# Exploring a minibinder against a Type VI secretion protein

The target is a Type VI secretion protein from Enterobacterales.

Target sequence: MRVSAKSEYSAEQYIKNYALSVCVAKGYNSKEVKDDASAAARGYLEFGDYPLAAHSAVRKVVDEFLAKTYSSQSGEPMTLAKCIDVYHSAELGKIVKQYKGKEDG

Starting binder sequence: LLALKNQAFRAIRNRDPKRAMELIKQLASELKRRFGVNDLDARVRSLQRMVDAGDPKGAKALLRSMARDAAALELSAEIFDPNYPNQ

Backbone model:
């Protein structure tokens, strides 16, 4: 599924959506999910206004969250919970504040 | 790659056309080397023309497009290539 809704997200929302999409794309093993989520991430990168340095920092924060160990009684990897946690994380909030209004370069 | 991208944008902003084209050519070379991208020569020629014509807005826009395509390639490698170095 591609991002087909014609909503205009704020710049802040685009980079947060990018973070969520990257987390899903990296965290799930299904090719179908990786294809869908990576296409979404590309779209949010394309339409957003945050500099590329912010997006690189976001990918590193996503990697850090995906590397965490979450508890599950039945051994599930808890990938979705990690990705929701990234979206709401203080680490992502710091990037959003740091790069607000910044340009590439 | 991020450092090259940032330096190229900075050179355009600082109106340093020789430095800007030097960095853009390095970026294109790295993209060919890392990802096997073919057909960057046309983009580099277009950037050269915009820089030579004194069109920093056009050059910035085209570099933005090239740099974001590069970022998409980096992400794709991170997602799909198990041998890609963990950044």
């Amino acid at each position: 599924m591609r991002v087909s809704a014609k909503s205009e997200y704020s710049a802040e929302q685009y980079i947060k959506n990018y973070a969520l999409s990257v987390c899903v794309a990296k965290g799930y093993n299904s090719k179908e999910v990786k294809d869908d989520a990576s296409a979404a991430a590309r779209g949010y990168l394309e339409f957003g206004d945050y500099p590329l340095a912010a997006h690189s920092a976001v990918r590193k924060v996503v990697d850090e969250f995906l590397a965490k160990t979450y508890s599950s009684q039945s051994g599930e990897p808890m990938t979705l919970a990690k990705c929701i946690d990234v979206y709401h994380s203080a680490e992502l909030g710091k990037i959003v504040k740091q790069y607000k209004g910044k340009e590439d370069g | 790659l991020l450092a090259l991208k940032n330096q190229a944008f900075r050179a355009i902003r600082n109106r340093d056309p020789k430095r800007a084209m030097e960095l853009i050519k390095q970026l294109a070379s790295e993209l060919k080397r890392r990802f096997g991208v073919n057909d960057l020569d046309a983009r580099v020629r277009s950037l050269q023309r915009m820089v030579d014509a004194g069109d920093p807005k056009g050059a910035k826009a085209l570099l933005r497009s090239m740099a974001r395509d590069a970022a998409a390639l980096e992400l794709s490698a991170e997602i799909f290539d198990p041998n890609y170095p963990n950044q």

All structures and outcomes here are computed predictions, and none has been tested in the laboratory.

## Step 1: D69→Y

Does D69→Y make this a better or a worse binder? It is predicted to make a better one.

Position 69 lies in the binder's helix 4, and neither the aspartate nor the tyrosine holds a steady contact with the target here. The mutation exchanges a negative charge for an aromatic ring, but the contacts do not explain the gain. Y69 is carried forward.

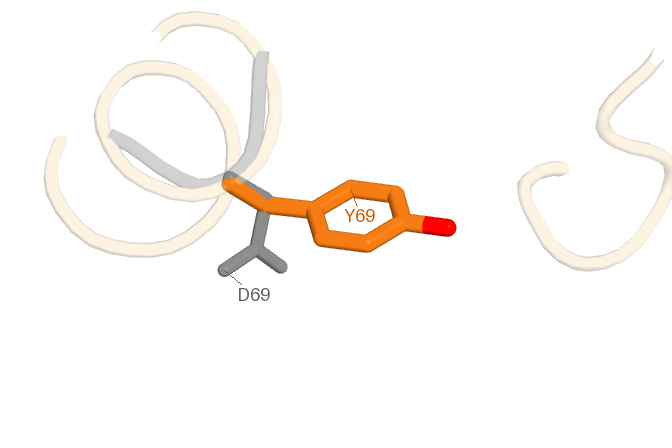
D69→Y is shown with the old side chain in gray and the new one in orange; target residues, blue in close-ups, are too distant to appear here. Dashes in these pictures mark polar contacts in a single prediction; the text follows the consensus of the predictions, so the two can differ.

## Step 2: L2→I

Where does L2→I stand relative to the best design so far? It falls behind in predicted binding.

In helix 1, the binder's L2 rests against target L52 and A53, while isoleucine keeps only L52. The binder's R68 also loses its salt bridge to target D104 and gains a hydrogen bond to the backbone of target L45. Both side chains are hydrophobic, so isoleucine's branch nearer the backbone may simply fit this patch less well. L2 stays.

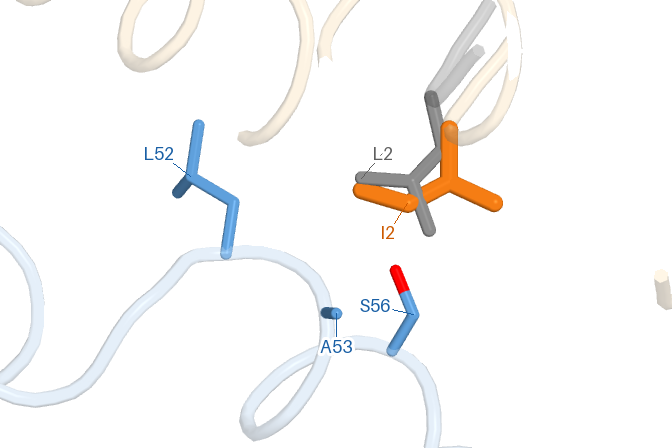
The binder's L2→I is shown beside target L52, A53 and S56.

## Step 3: R13→V

Would R13→V hurt the binder's grip on the target? Yes, it is expected to weaken binding.

R13, in binder helix 1, donates a hydrogen bond to the backbone of G105, the last residue of the target chain. Valine is short, has no side-chain donor and makes no lasting contact. That loss probably accounts for the setback, even though binder R68 picks up a hydrogen bond to the backbone of target L45. R13 is retained.

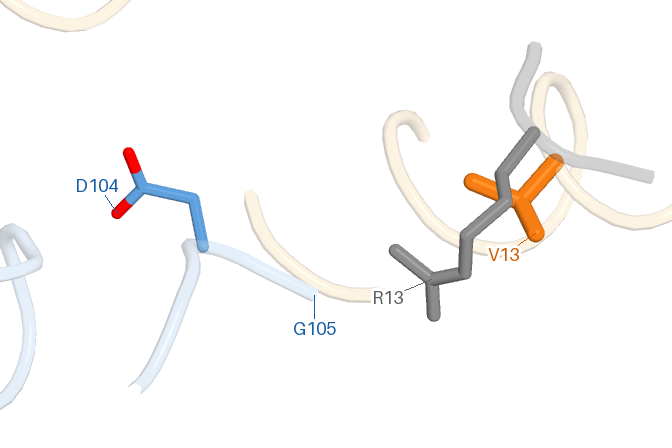
The binder's R13→V is shown with target D104 and G105.

## Step 4: Y84→F

Does Y84→F damage binding to the target? It does not; predicted binding is about the same.

Y84 sits in a loop near the binder's C-terminus, and neither it nor phenylalanine engages the target consistently. The hydroxyl that distinguishes them therefore seems to contribute little. The best design so far keeps Y84.

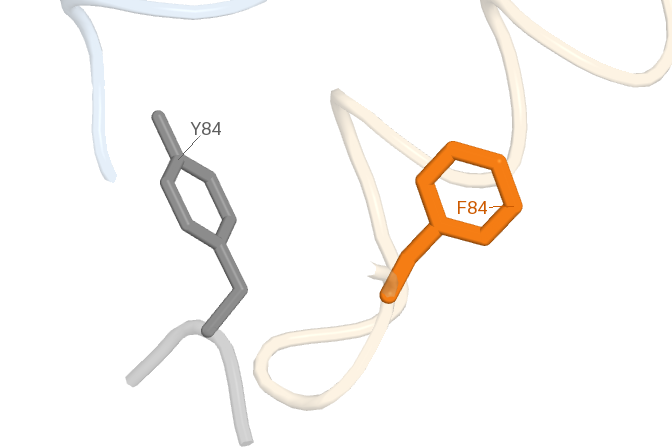
Y84→F is shown with the old binder laid onto the new pose and no target residue near enough to draw.

## Step 5: F9→Y/R10→E

Is the binder better or worse with F9→Y/R10→E? It is predicted to be far worse.

In binder helix 1, F9 lies against target D104, while R10 touches target G105 and hydrogen-bonds to its backbone. The variant cannot be placed reliably on the target, so its new contacts are unknown. A hydroxyl on the ring may fit poorly, or glutamate may be repelled by the target's acidic tail, but this step cannot separate the two. Neither mutation is kept.

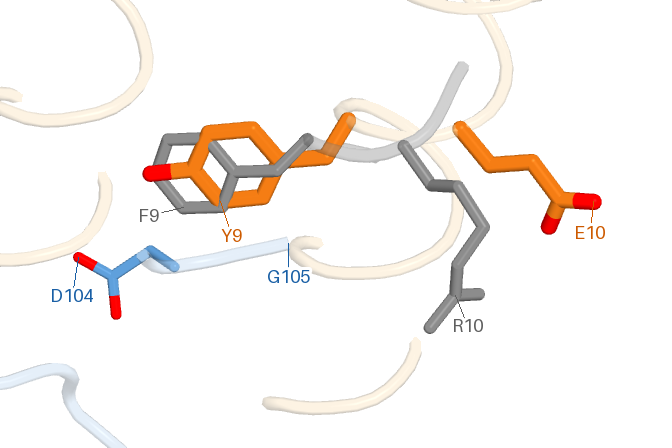
The binder's F9→Y/R10→E is shown with target D104 and G105.

## Step 6: N6→Y/A72→D

How does N6→Y/A72→D compare with the best design so far? Its modelled binding is weaker.

In binder helix 1, N6 touches target G105 and hydrogen-bonds to its backbone, and tyrosine does neither. In helix 4, D72 keeps alanine's contact with target R42 and adds a salt bridge to it.

Elsewhere, binder R64 trades its hydrogen bond to the backbone of target G48 for a salt bridge to D104. Binder L2 leaves target L52, and binder R10 loses its hydrogen bond to target G105. New salt bridges evidently do not guarantee a gain, though neither mutation can be blamed alone. Both are dropped.

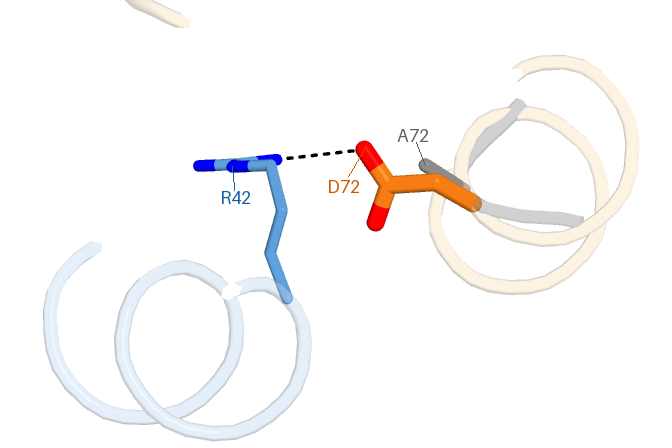
The binder's A72→D is shown beside target R42.

## Step 7: E78→K

Would E78→K loosen the binder's hold? Yes, it is predicted to weaken binding greatly.

E78, in binder helix 4, forms salt bridges with target K26 and R59, although it also lies near the negative target D63. Lysine loses those bridges and brings a positive charge close to target R59, so repulsion is a likely contributor. Binder I79 also loses touch with target K34, and gains such as a salt bridge from binder R64 to target D49 do not compensate. The mutation is set aside.

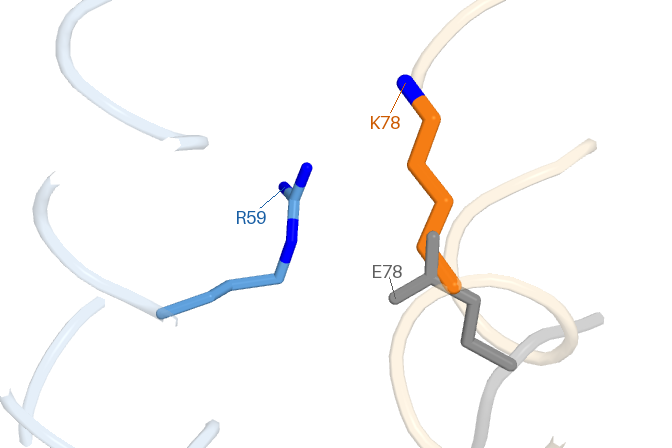
The binder's E78→K is shown with target R59, the old binder laid onto the new pose.

## Step 8: F9→S

Does F9→S harm binding? It does; computed binding suffers badly.

Serine replaces the helix 1 ring that meets target D104 with a small polar group, and no dependable binding arrangement emerges. Because this mutation comes alone, it shows that binder position 9 is sensitive in its own right. The ring may help seat the helix or support the binder's fold.  F9 stays.

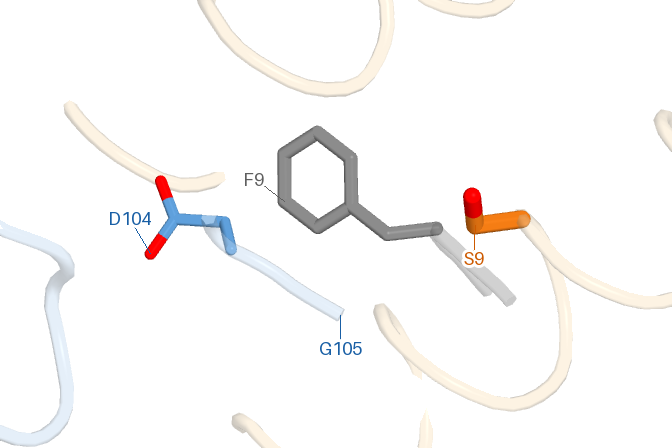
The binder's F9→S is shown with target D104 and G105.

## Step 9: F9→W

Does F9→W give a better or a worse binder? The prediction is a much worse one.

Tryptophan keeps an aromatic side chain where binder F9 meets target D104, yet the binder's placement again becomes uncertain. Serine fares badly too, as does tyrosine when paired with R10→E. Together these results suggest that the position needs phenylalanine's particular size and nonpolar character, and F9 is kept.

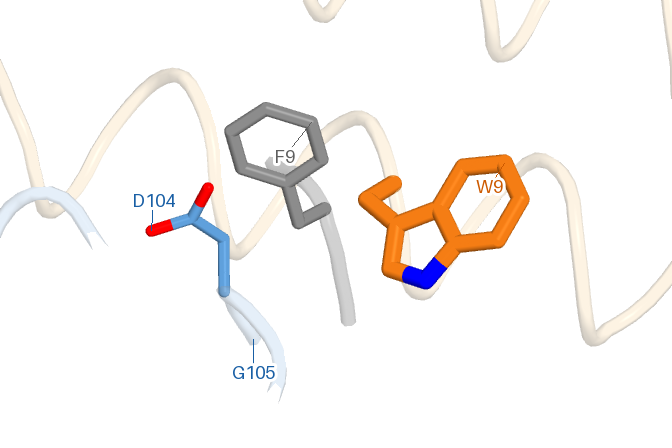
The binder's F9→W is shown with target D104 and G105.

## Step 10: F80→Q

Where does F80→Q place against the best design so far? The two are roughly level in predicted binding.

F80, toward the end of binder helix 4, leans on target K34, whereas the polar glutamine finds no steady partner. In the present pose, the ring's contact appears to add little. With no gain from the change, F80 remains.

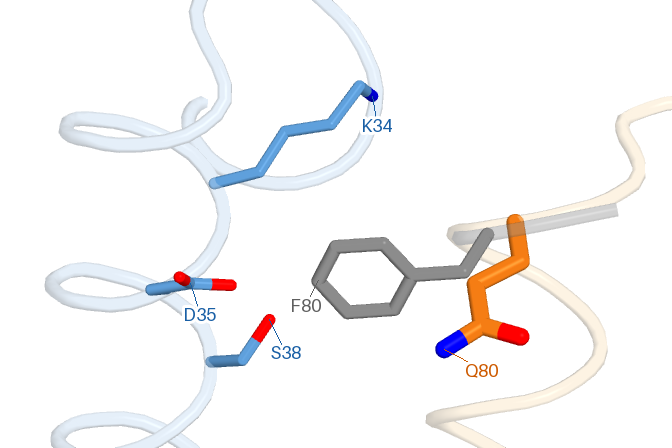
The binder's F80→Q is shown with target K34, D35 and S38.

## Step 11: L2→Y

Would L2→Y hurt the binder's grip? Yes, a large loss of binding is expected.

Tyrosine keeps the contact of binder L2 with target A53 but gives up target L52, which binder K5 now touches. Farther along helix 1, R10 and R13 lose their hydrogen bonds to target G105. The larger ring may nudge this helix out of place. Taken with the isoleucine result, this suggests that leucine's shape suits the site in this pose, and L2 is retained.

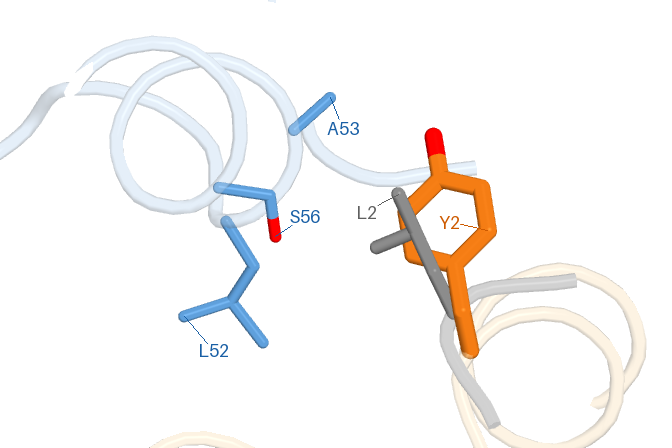
The binder's L2→Y is shown beside target L52, A53 and S56.

## Step 12: A67→Q

Does A67→Q damage binding to the target? It does not; predicted binding improves.

A67, in binder helix 4, only grazes target L52, while the longer glutamine settles against it, and the binder shifts on the target. Binder G36 now makes a backbone hydrogen bond to target K31, binder D39 forms a salt bridge with target R42, and binder L40 lies against that same arginine. In exchange, binder L2 leaves target L52 and A53, and binder N6 loses its hydrogen bond to target G105.

The benefit may come as much from this new seating as from the glutamine's own contact. Q67 is carried forward with Y69.

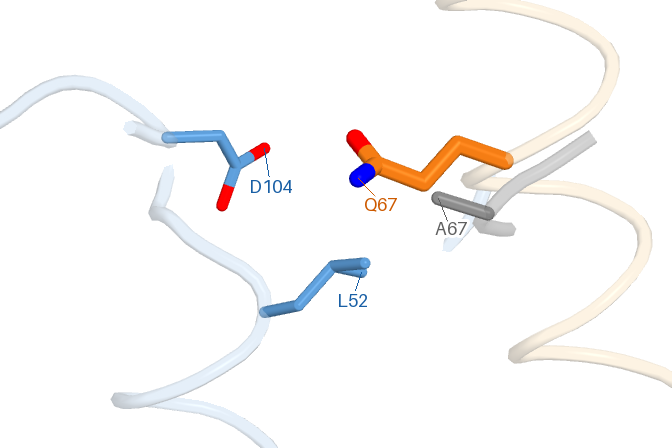
The binder's A67→Q is shown with target L52 and D104.

## Step 13: F80→I

Does F80→I turn this into a better or a worse binder? It is modelled as a worse one.

In the shifted pose, binder F80 rests on target K34 and D35, whereas isoleucine only brushes K34 and S38. Binder Q67 and R68 lose contact with target L52, which binder F9 picks up, and binder L75 leaves target Y18.

Glutamine is tolerated here in step 10, but that is before the shift. The ring may matter more now, or isoleucine's branched shape may be the problem. F80 stays.

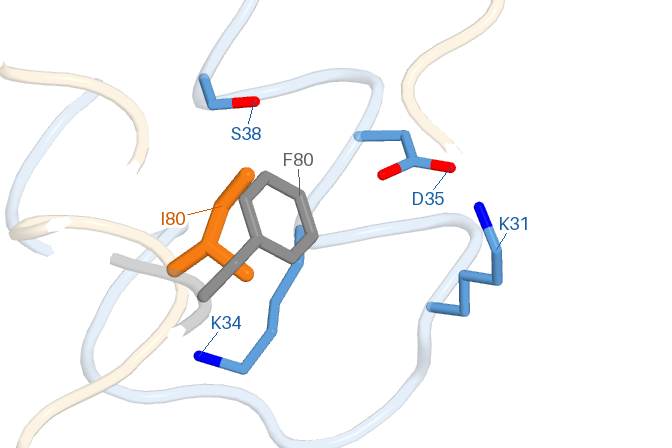
The binder's F80→I is shown with target K31, K34, D35 and S38.

## Step 14: L40→Q

Where does L40→Q stand relative to the best design so far? It trails far behind in predicted binding.

L40, in binder helix 3, presses against target R42. Glutamine hardly reaches that residue, and the hydrogen bond from binder G36 to target K31 disappears. Arginine has a hydrocarbon stem as well as a charged tip, so leucine plausibly offers it a better surface while steadying the nearby binder loop. L40 is kept.

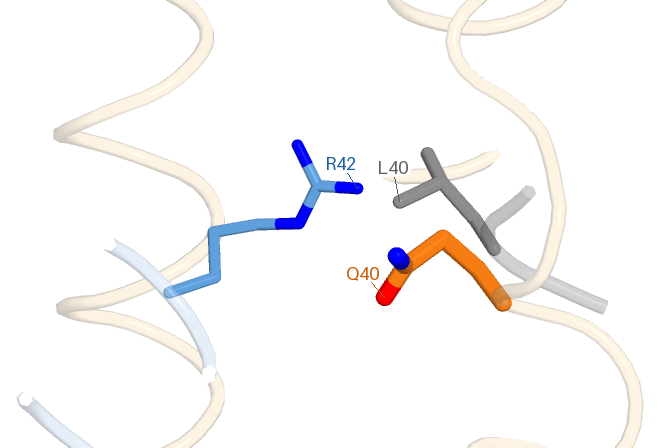
The binder's L40→Q is shown beside target R42.

## Step 15: G36→W/V37→D

Would G36→W/V37→D weaken the binder's hold? Yes, it is predicted to weaken it severely.

Both positions lie in the binder loop before helix 3, where the backbone of G36 bonds to target K31 and V37 just skims target R42. The variant has no trustworthy pose from which to read contacts. Glycine allows backbone turns that are difficult for tryptophan, and aspartate puts a charge in place of a hydrophobic group, so either could disturb the loop. Neither is adopted.

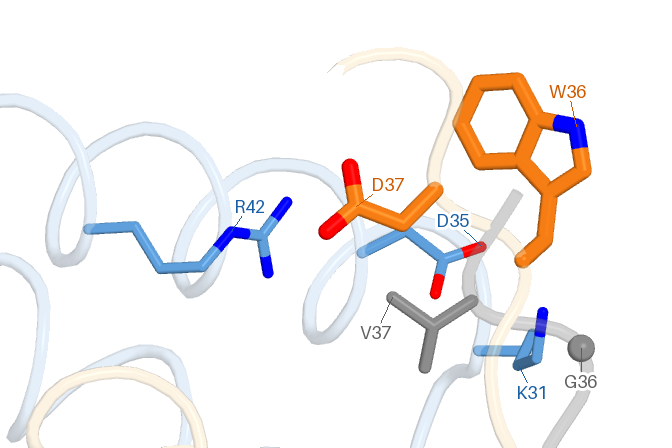
The binder's G36→W/V37→D is shown with target K31, D35 and R42, the variant laid onto the earlier design's pose.

## Step 16: L75→T/E78→T

Does L75→T/E78→T impair binding? It does not; binding is expected to improve.

In binder helix 4, L75 touches target Y18, V22, A41, R42 and R59. The smaller T75 keeps only Y18 but adds a hydrogen bond to it. T78 gives up the salt bridges to target K26 and R59, rests against R59, and no longer holds a negative charge near target D63.

Around them, binder E74 gains a salt bridge to target R59, binder S76 hydrogen-bonds to target S38, and binder F9 meets target L52. These gains may outweigh the lost contacts, though neither mutation can take the credit alone. Unlike the lysine of step 7, T78 removes the bridges without adding a positive charge. Both threonines are carried forward.

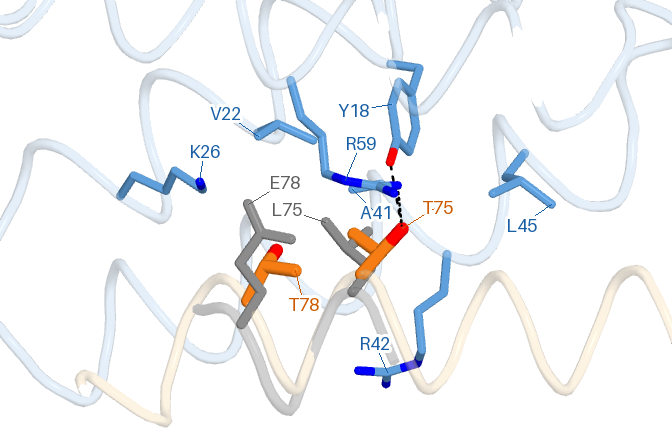
The binder's L75→T/E78→T is shown with target Y18, V22, K26, A41, R42, L45 and R59.

## Step 17: A72→K/E74→Q

Is the binder better or worse with A72→K/E74→Q? It is far worse in the prediction.

In binder helix 4, A72 sits against target R42 and E74 pairs with target R59. The variant's position on the target is too uncertain to describe. Lysine would bring bulk and like charge toward R42, and neutral glutamine cannot form the salt bridge, so either or both may be responsible. A72 and E74 remain.

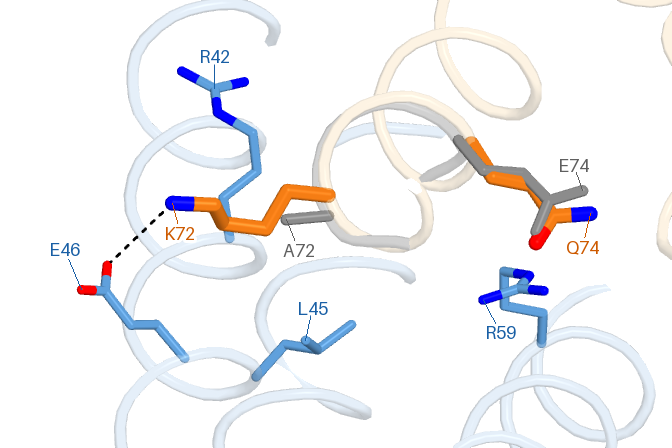
The binder's A72→K/E74→Q is shown with target R42, L45, E46 and R59.

## Step 18: Y69→F

How does Y69→F compare with the best design so far? It is about level in computed binding.

By now Y69, in binder helix 4, lies against target E46, and phenylalanine does the same. Binder N86 also gains a hydrogen bond to target D63, with no clear benefit. The hydroxyl at position 69 seems dispensable, but the change brings no advantage and Y69 stays.

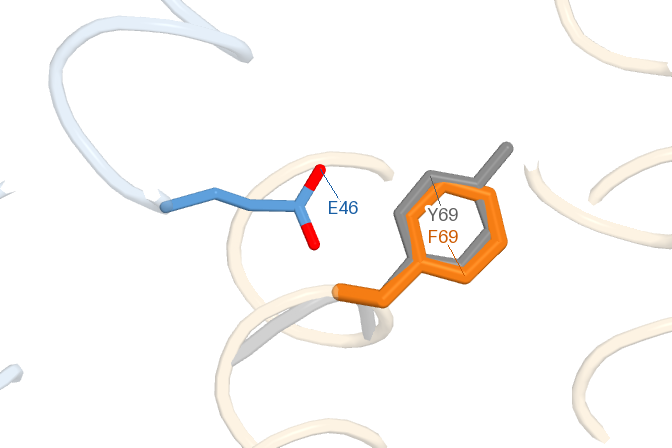
The binder's Y69→F is shown beside target E46.

## The resulting design

The best design overall comes from step 16. It carries A67→Q/D69→Y/L75→T/E78→T and is predicted to bind far better than the starting binder, with a confidently modelled interface.

Final binder sequence: LLALKNQAFRAIRNRDPKRAMELIKQLASELKRRFGVNDLDARVRSLQRMVDAGDPKGAKALLRSMQRYAAALETSATIFDPNYPNQ

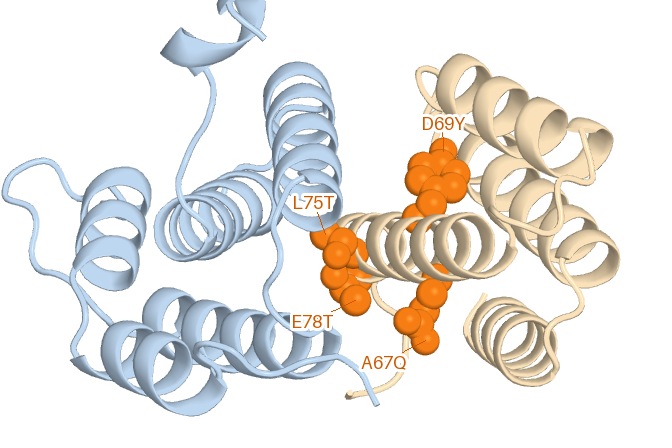
The whole final complex is shown with the target in pale blue, the binder in pale orange and the side chains that differ from the start as orange spheres.

## What this target wants from a binder

The predictions favor an interface carried mainly by binder helix 4. Its Q67, R68 and A71, joined by F9 from helix 1, cover the target's hydrophobic patch at L45 and L52. Binder R68, never itself mutated, also bonds to the target backbone at L45, G48 and Y50 and pairs with target D104. At binder position 69, either tyrosine or phenylalanine serves against target E46.

Around target R42, the favored binder has a small A72, a hydrophobic L40 and an acidic D39, with the nearby G36 offering its backbone to target K31. Farther along helix 4, the predictions favor an acidic E74 facing target R59 and the small polar pair T75 and T78 against target Y18 and R59. Binder S76 hydrogen-bonds to target S38 and R42, while the hydrophobic I79 and F80 cover the target surface around A25 and K34.

The predictions argue against a positive charge at binder position 78, serine or tryptophan at 9, glutamine at 40 and isoleucine at 80. Replacing L2 or R13 is also costly, although both are tested only in the earlier pose. Charged residues at 72, a neutral residue at 74 and changes to G36 and V37 deserve caution, with the limit that each is tested only as part of a pair.